A glutamate on a strand, beside a nonpolar patch of phenylalanine, alanine, glycine and valine, is the landmark of this site on a DUF7265 domain-containing protein from Ermolyevavirinae. The binder is an antibody Fv. All structures and binding effects here are computed, and only experiments could confirm them.

Target: MAYQIFSSDKKGIGEIIELPISPEYAHCFAGVRYFDSNDAQIIPSAGSVNIMAKHLTNNNYDEVVNADLDATEAGAEAEWGGNVTAVKVTPSSLAGTDLATYQLVVVQNLS

Starting design: VH: QITLKESGPTLVKPTQTLTLTCTVSGFSLKTSSIHWIRQPPGKALEWLGVIFLRGRTVYNAAFMSRLTITKDNSKNQVVLTMNNMDPVDTATYYCARTLFLILTIAYWGQGTLVTVSS VL: DIQMTQSPSSLSASVGDRVTITCKASQDINELLAWYQQKPGKAPKLLIYDASTRATGVPDRFSGSGYGTDFTFTISSLQPEDIATYFCQQAQNIEATFGQGTKLEIK

Folding the sequences together gives this model.
């Protein structure tokens, strides 16, 4: 059973990320990576991201399991099941020495 | 920073049930999945199972009939229960966490040797 | 199950030597291959992930390469502290599988 990995484009630390995904995936995880101005991966000193999933049936964004990810916690993940067509990441108060961009990464499988 | 530590009995008699506790710190069980892996003396590592953020579990088919993984997020604890222990189950047992969404195991507990003998 | 076959099973080399260990997957795993170092009585330590990416704090003498089914791990100049068992792991599937290990000794 092979995972599929998707990465969004990098966005500025005040921008919202929205990533289309296929509703057929039954088990999905998301995390966020943060970068300095040289594209080196770093850990922010403060802030968080909120992750919401857009459901196929009602076209509304709702929070996923562990939707609020502390940006200072390395490797923090959110999780959802199937019937999702997009993921939205909203940053809040992200801070860090030379922190410039962030990126959503989604890992998915059919079961 | 990120730490995992296994605790529990080091000697178990055949047919008894093994219960091991993994205590974590430096991260939350609400945000990470925890794997259990064992290593018989002088042999390769064997993956036992995983518990995900929402409590869904996946087990190695060879062990699934006698293996249970549970967790208590508020206590930062993940519990491995393995029924009907046999001398061939003698191994060092590890709890572990992946690096970042990828399935690569990066953070390992120190391990606890469990000996199964009369 | 994805099976990992590692060679050689043991290796003896001198300080300063270049050491090469290989790992073969029973099916295509793309670049999703990790290398570990394990010293006696210790937990494994991640050295390389995604076939070629060095984990944080790992010395430059450790490197990896490969894609698909055939993977190589190299120590460019063996040091005394590199005595350990080295093994690979496929990260393509939730069910992790590991190579049987290569025991590295200094002669």
């Amino acid at each position: 059973m092979a995972y599929q990995i998707f990465s969004s484009d990098k966005k500025g630390i005040g921008e919202i990320i929205e990533l289309p995904i296929s509703p057929e995936y039954a088990h999905c995880f998301a995390g966020v990576r943060y970068f300095d101005s040289n594209d080196a991966q770093i850990i922010p000193s403060a802030g968080s991201v909120n992750i919401m999933a857009k459901h196929l049936t009602n076209n509304n964004y709702d929070e996923v399991v562990n939707a609020d990810l502390d940006a200072t916690e390395a490797g923090a993940e959110a999780e959802w099941g199937g019937n999702v067509t997009a993921v939205k990441v909203t940053p809040s108060s992200l801070a860090g020495t030379d922190l410039a961009t962030y990126q959503l990464v989604v890992v998915q499988n059919l079961s | 920073q990120i730490t995992l530590k296994e605790s529990g009995p080091t000697l178990v008699k055949p047919t008894q049930t093994l219960t091991l506790t993994c205590t974590v710190s430096g991260f939350s069980l609400k945000t990470s999945s925890i794997h259990w892996i064992r290593q018989p003396p002088g042999k390769a590592l064997e993956w036992l199972g995983v518990i995900f953020l929402r409590g869904r579990t996946v087990y190695n088919a060879a062990f699934m009939s006698r293996l249970t993984i549970t967790k208590d997020n508020s206590k930062n604890q993940v519990v491995l229960t393995m029924n009907n222990m046999d001398p061939v189950d003698t191994a060092t047992y590890y709890c572990a966490r992946t690096l970042f969404l990828i399935l690569t195991i990066a953070y390992w507990g120190q391990g606890t040797l469990v000996t199964v003998s009369s | 199950d994805i099976q990992m076959t590692q060679s050689p099973s043991s290796l003896s080399a001198s300080v300063g030597d270049r050491v090469t260990i290989t790992c073969k997957a029973s099916q295509d795993i793309n670049e999703l291959l990790a290398w570990y170092q394990q010293k006696p009585g210790k937990a494994p330590k991640l050295l390389i992930y995604d076939a070629s990416t060095r984990a944080t704090g790992v010395p430059d003498r450790f490197s990896g390469s490969g894609y698909g089914t055939d993977f190589t791990f190299t120590i460019s100049s063996l040091q005394p502290e590199d005595i350990a068992t080295y093994f690979c792991q496929q990260a393509q599937n939730i069910e992790a599988t590991f190579g049987q290990g290569t025991k590295l000794e200094i002669k």

Numbering is sequential along each chain. Binder residues carry VH or VL, and unprefixed residues are the target's. Each mutant is built on and compared with the incumbent, the best design so far.

## Mutant 1: VH S28H/L53Y

VH S28 grazes E73, while VH L53 in CDR-H2 lies against E77, A78 and E79. Predicted binding is far weaker with the two rings. No reliable pose emerges, so contacts cannot explain the loss.

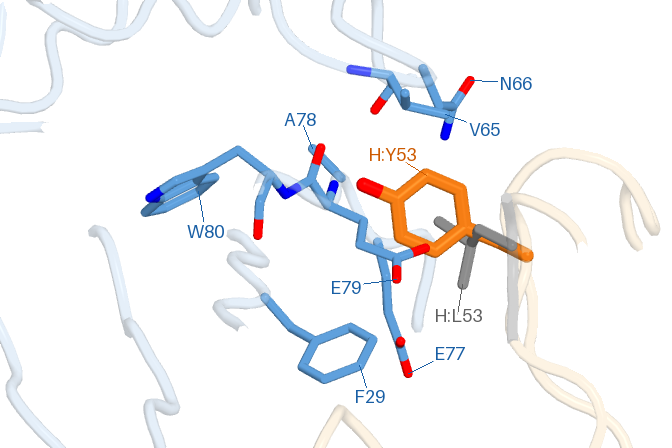
VH L53Y laid onto the earlier pose near E77 and E79, with the old side chain gray, the new one orange and the target blue. Throughout, dashed lines are the polar contacts of just the one model drawn; some don't hold up in repeat predictions, and the text doesn't count them.

## Mutant 2: VH R54S

VH R54 touches V65 and forms a salt bridge with E79. Serine comes out ahead in the prediction, giving a new incumbent. It hydrogen-bonds to E79 through both backbone and hydroxyl, and VH F52 now reaches E79 too. A compact donor seems to suit this spot better than a long cation.

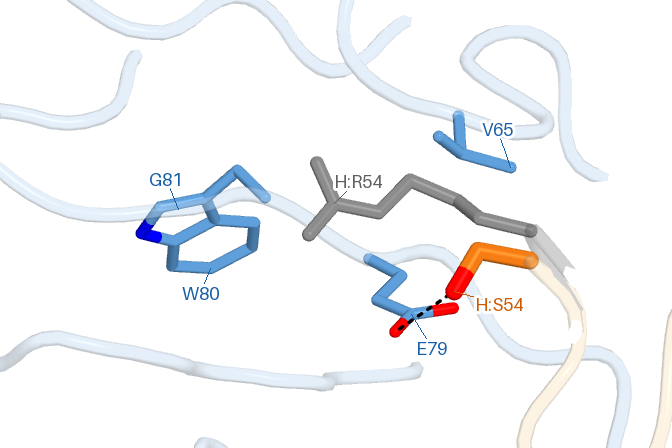
VH R54S beside V65 and E79.

## Mutant 3: VH L103K

VH L103 in CDR-H3 rests on V107. Lysine leaves predicted binding about level and is not kept. It lies against I5, where its aliphatic stem may stand in for leucine.

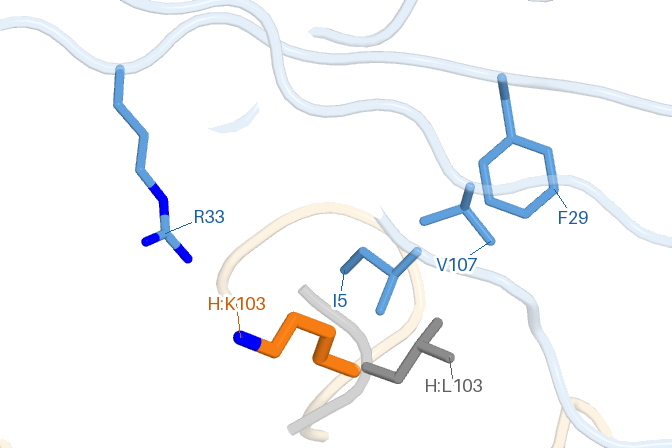
VH L103K near I5 and V107.

## Mutant 4: VH S33G/F52Y

VH S33 hydrogen-bonds to E77, and VH F52 sits among Y3, H27, F29 and E79. The pair is computed to be strongly unfavorable. Glycine loses the E77 bonds, and tyrosine keeps only H27 and F29. Either loss could be responsible.

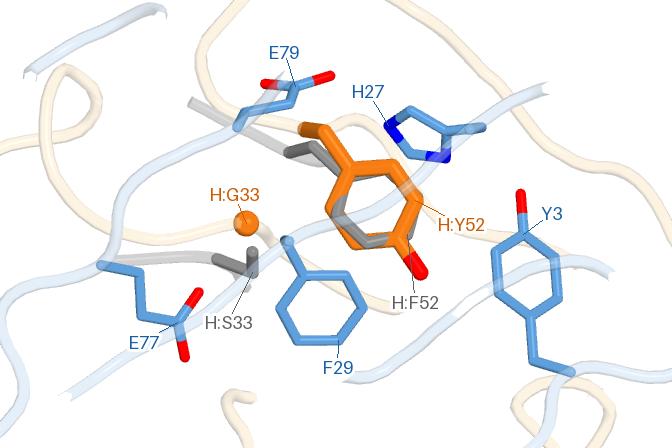
VH S33G/F52Y with H27, F29 and E77.

## Mutant 5: VH V58D, VL N93S

VH V58 leans on Y3, which VL N93 only brushes. The prediction hardly moves, and the incumbent stays. Aspartate trades packing for a hydrogen bond to Y3, perhaps an even exchange, while serine remains peripheral.

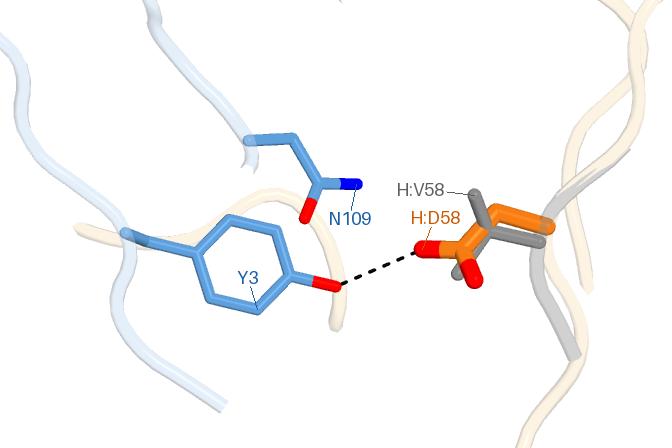
VH V58D next to Y3.

## Mutant 6: VH S54N/L101Q

VH S54 bonds to E79, and VH L101 covers A30, G31 and E77. This mutant underperforms in silico. Asparagine loses the backbone bond to E79, while glutamine leaves A30 and bonds to the G75 and A76 backbone. Those bonds may not repay the cost of stripping water from an amide.

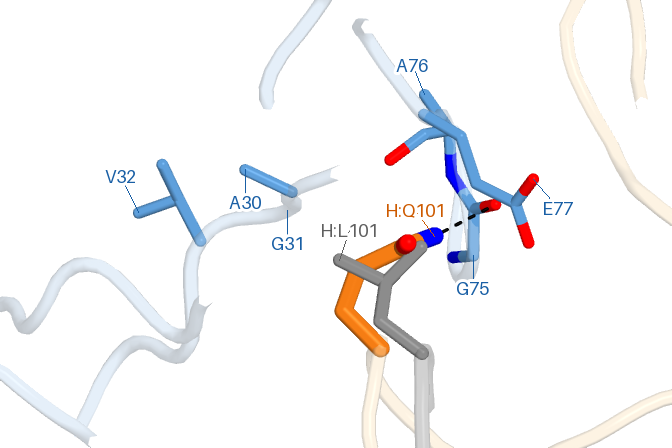
VH L101Q near G31, G75 and A76.

## Mutant 7: VH R56Q/I102D

VH R56 lies against H27, and VH I102 against I5. Together the changes are predicted to weaken binding. Glutamine holds H27 and adds a hydrogen bond, but aspartate only skims I5 and R33. Lost contacts from VH F52 and VH L53 to E79 may contribute.

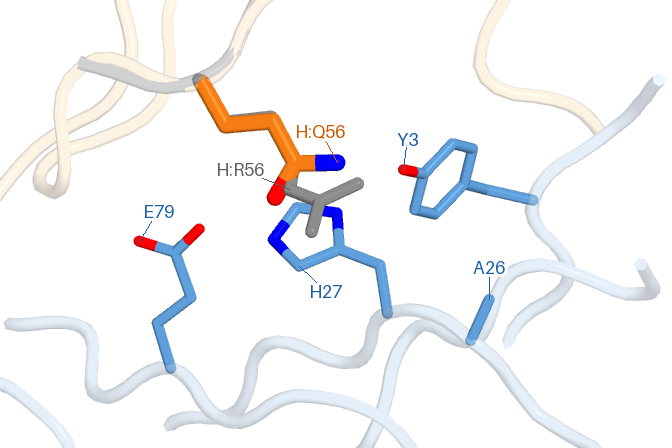
VH R56Q beside H27.

## Mutant 8: VH S54R, VL Q92F

VH S54 holds E79, while VL Q92 in CDR-L3 brushes Y3, Q4 and I5. The mutant comes out behind in the prediction. Arginine regains V65 without its earlier salt bridge, and phenylalanine finds little to touch. Losing the serine hydroxyl is a plausible cause.

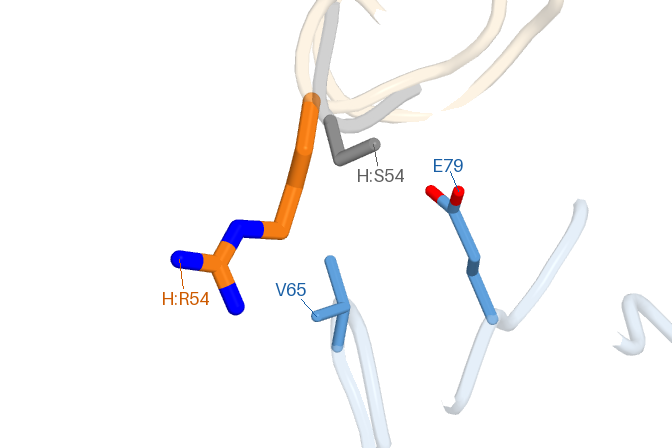
VH S54R with V65 and E79.

## Mutant 9: VH L101F, VL I94L

VH L101 contacts A30, G31 and E77, and VL I94 contacts Y3 and F29. Predicted binding is stronger, and both changes carry forward. VL L94 keeps its packing and adds a backbone-to-backbone bond with Y3, whereas VH F101 only grazes I5, V32, R33 and V105. The new bond may matter, but neither change is isolated.

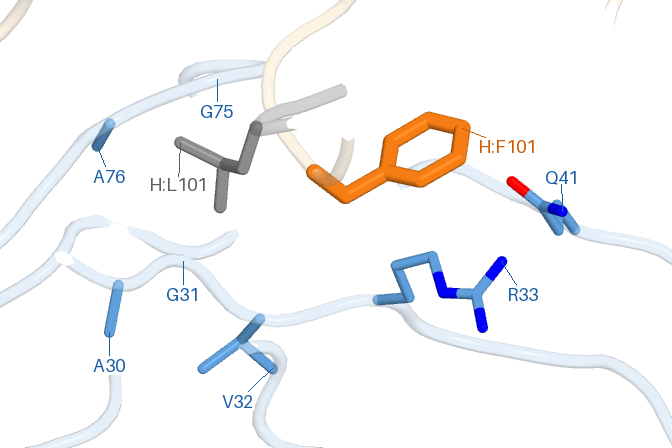
VH L101F near G31, V32 and R33.

## Mutant 10: VH L53R, VL Q92V

VH L53 now touches V65, N66 and E77, and VL Q92 pairs backbones with I5. These changes are computed to be unfavorable. Arginine forms a salt bridge with E79, but the pose shifts, and the backbone bonds to I5 and E79 disappear. That probably outweighs the charge pair.

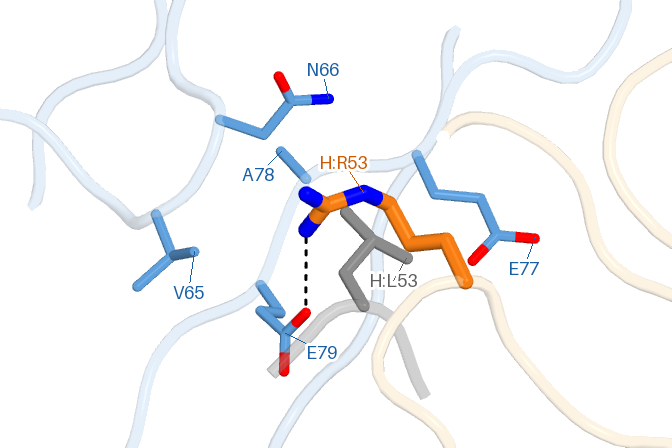
VH L53R among N66, E77 and E79.

## Mutant 11: VH K30Q/F101E

VH K30 brushes N66, and VH F101 is still loosely placed near R33. Predicted binding is essentially unchanged, so neither change is kept. Glutamine stays marginal, glutamate forms a salt bridge with R33, and VH I102 settles onto F29, A30 and V107, possibly compensating for the missing ring.

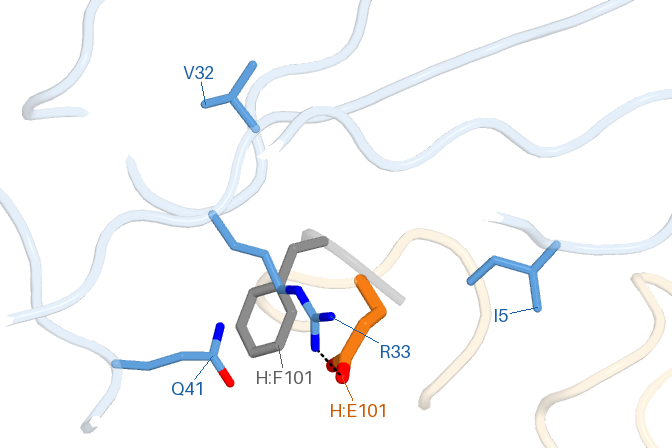
VH F101E beside R33.

## Mutant 12: VH I102S, VL N93Y

Both old residues make only glancing contact, VH I102 with I5 and R33, and VL N93 with Y3 and Q4. The mutant outperforms in silico and becomes the incumbent. Serine remains peripheral, tyrosine lies against Q4, and the VH F101 backbone gains a bond to R33. Either new contact could explain the gain.

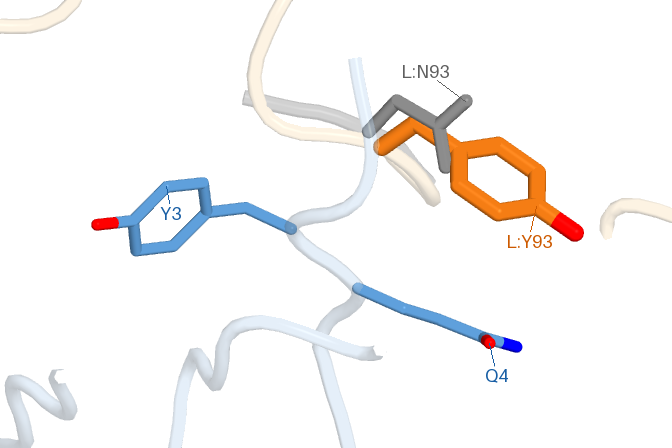
VL N93Y with Y3 and Q4.

## Mutant 13: VH L53G, VL Q92N

VH L53 rests on V65, N66 and E77, while VL Q92 touches Q4 and pairs backbones with I5. Shortening both is predicted to strengthen binding, and this mutant takes over. Asparagine keeps the I5 bond, the glycine backbone bonds to E77, and VH K30 and VH T31 engage N66. Removing the leucine may let CDR-H1 settle closer.

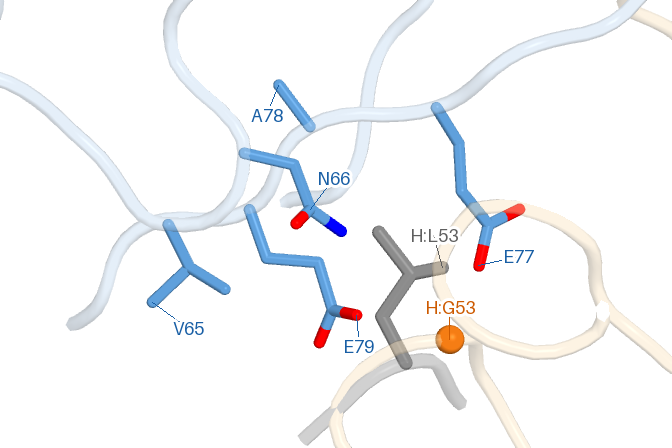
VH L53G near N66 and E77.

## Mutant 14: VH F101S, VL L32V

VH F101 is now seated against F29, A30, G31, G75, E77, V105 and V107, while VL L32 grazes I5. Predicted binding is weaker. Serine bonds to the V32 backbone but retains packing only with G31 and V105, and valine makes no lasting contact. Uncovering the nonpolar patch is the likely cost.

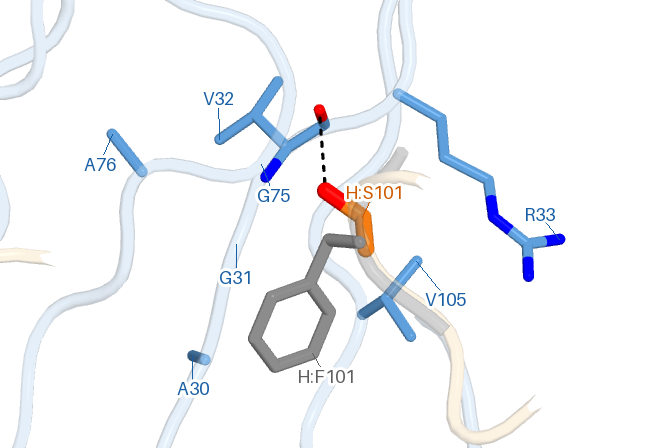
VH F101S with G31, V32 and V105.

## Mutant 15: VH G53R/S102V

VH G53 bonds to E77, and VH S102 skims I5 and R33. This pair comes out far behind in the prediction. Arginine bonds to the N66 and E77 backbone and valine meets R33, but VH K30 and VH T31 lose N66. The arginine may win its contacts by displacing CDR-H1.

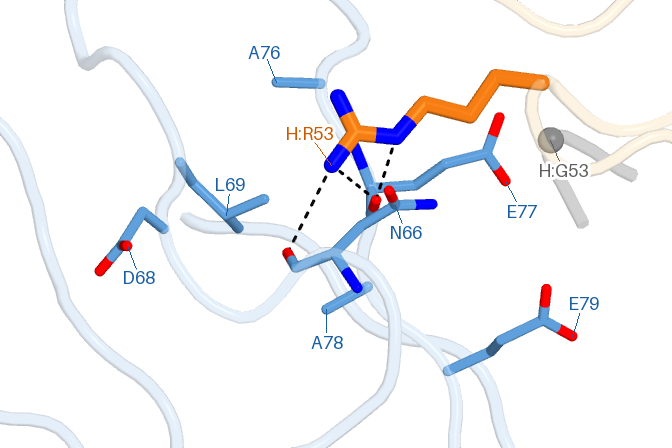
VH G53R among N66, A76 and E77.

## Mutant 16: VH F101Y

VH F101 fills the nonpolar patch and bonds to R33 through its backbone. Adding just a hydroxyl is predicted to weaken binding. Tyrosine bonds to E77 but loses F29, V107 and R33, and VH R97 loses its bond to A74. Satisfying the hydroxyl probably pulls the ring out of place.

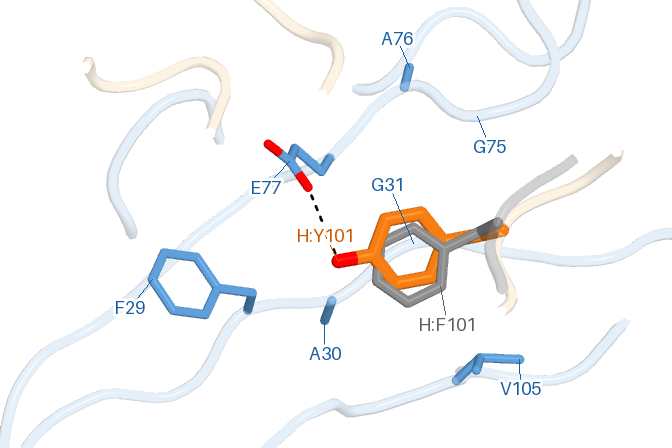
VH F101Y near F29, G31 and E77.

## Mutant 17: VH S28R/L103D

VH S28 brushes E73, and VH L103 sits on I5 and V107. The mutant underperforms badly in silico. Arginine gains a salt bridge with E73, yet its loop loses N66 and A76, and aspartate abandons both nonpolar partners. Either change could be costly.

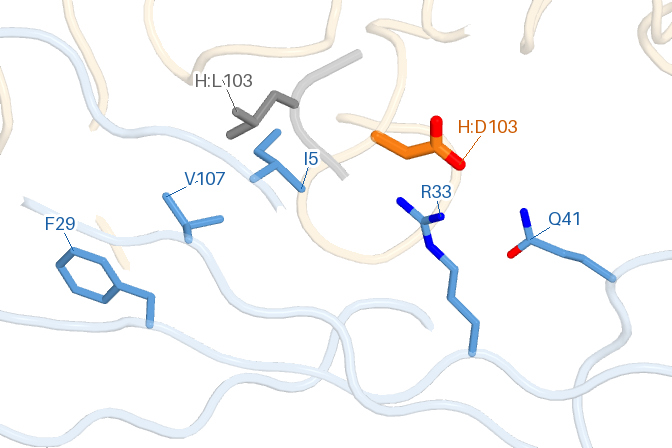
VH L103D with I5, R33 and V107.

## Mutant 18: VH S32T/S102G

VH S32 lightly touches E73, G75 and E77, as VH S102 does I5 and R33. The prediction is about even, and the incumbent stands. Both replacements stay on the fringe, and nearby gains and losses may cancel.

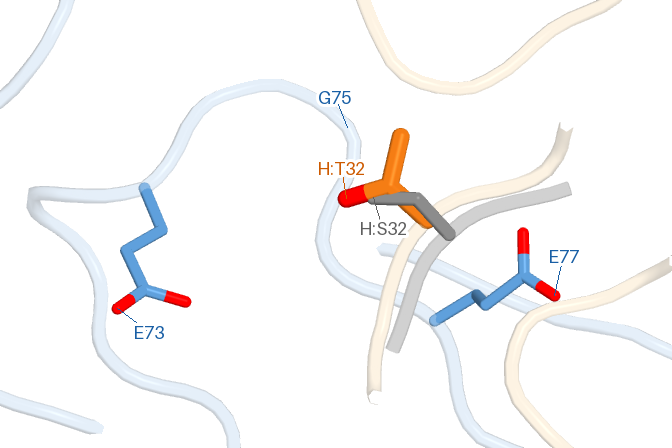
VH S32T near G75 and E77.

## What the predictions favor

The best design is mutant 13, carrying VH L53G/R54S/L101F/I102S and VL Q92N/N93Y/I94L. Its predicted binding is far stronger than the starting design's, and its interface is modelled with confidence.

Final design: VH: QITLKESGPTLVKPTQTLTLTCTVSGFSLKTSSIHWIRQPPGKALEWLGVIFGSGRTVYNAAFMSRLTITKDNSKNQVVLTMNNMDPVDTATYYCARTLFFSLTIAYWGQGTLVTVSS VL: DIQMTQSPSSLSASVGDRVTITCKASQDINELLAWYQQKPGKAPKLLIYDASTRATGVPDRFSGSGYGTDFTFTISSLQPEDIATYFCQQANYLEATFGQGTKLEIK

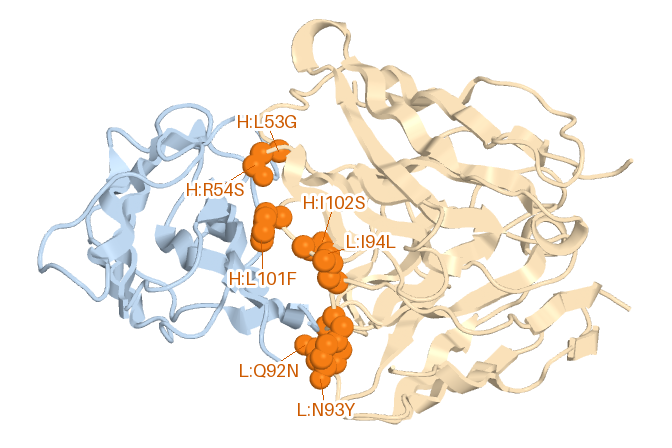
The final complex, with the target pale blue, the binder pale orange and side chains that differ from the start as orange spheres.

The predictions favor a nonpolar center. Phenylalanine at VH 101 covers the patch around F29, G31 and V105, flanked by VH F52 on H27 and F29 and by VH L103 on I5 and V107. Once that ring is seated, even tyrosine is a poorer substitute.

Around E77 and E79 they favor small residues and hydrogen bonds: VH T31, VH S33, glycine at VH 53 and serine at VH 54, though only the last is tested alone. Along the strand from Y3 to I5, VL N92 and VL L94 supply backbone pairing, with an aromatic at VL 93 against Q4.

They argue against bulk at VH 53 and 54 and, less certainly, aspartate at VH 102 or 103. Above all, they do not reward matching each target glutamate with an arginine, since a salt bridge appears to be worth little when neighboring packing and backbone bonds are lost.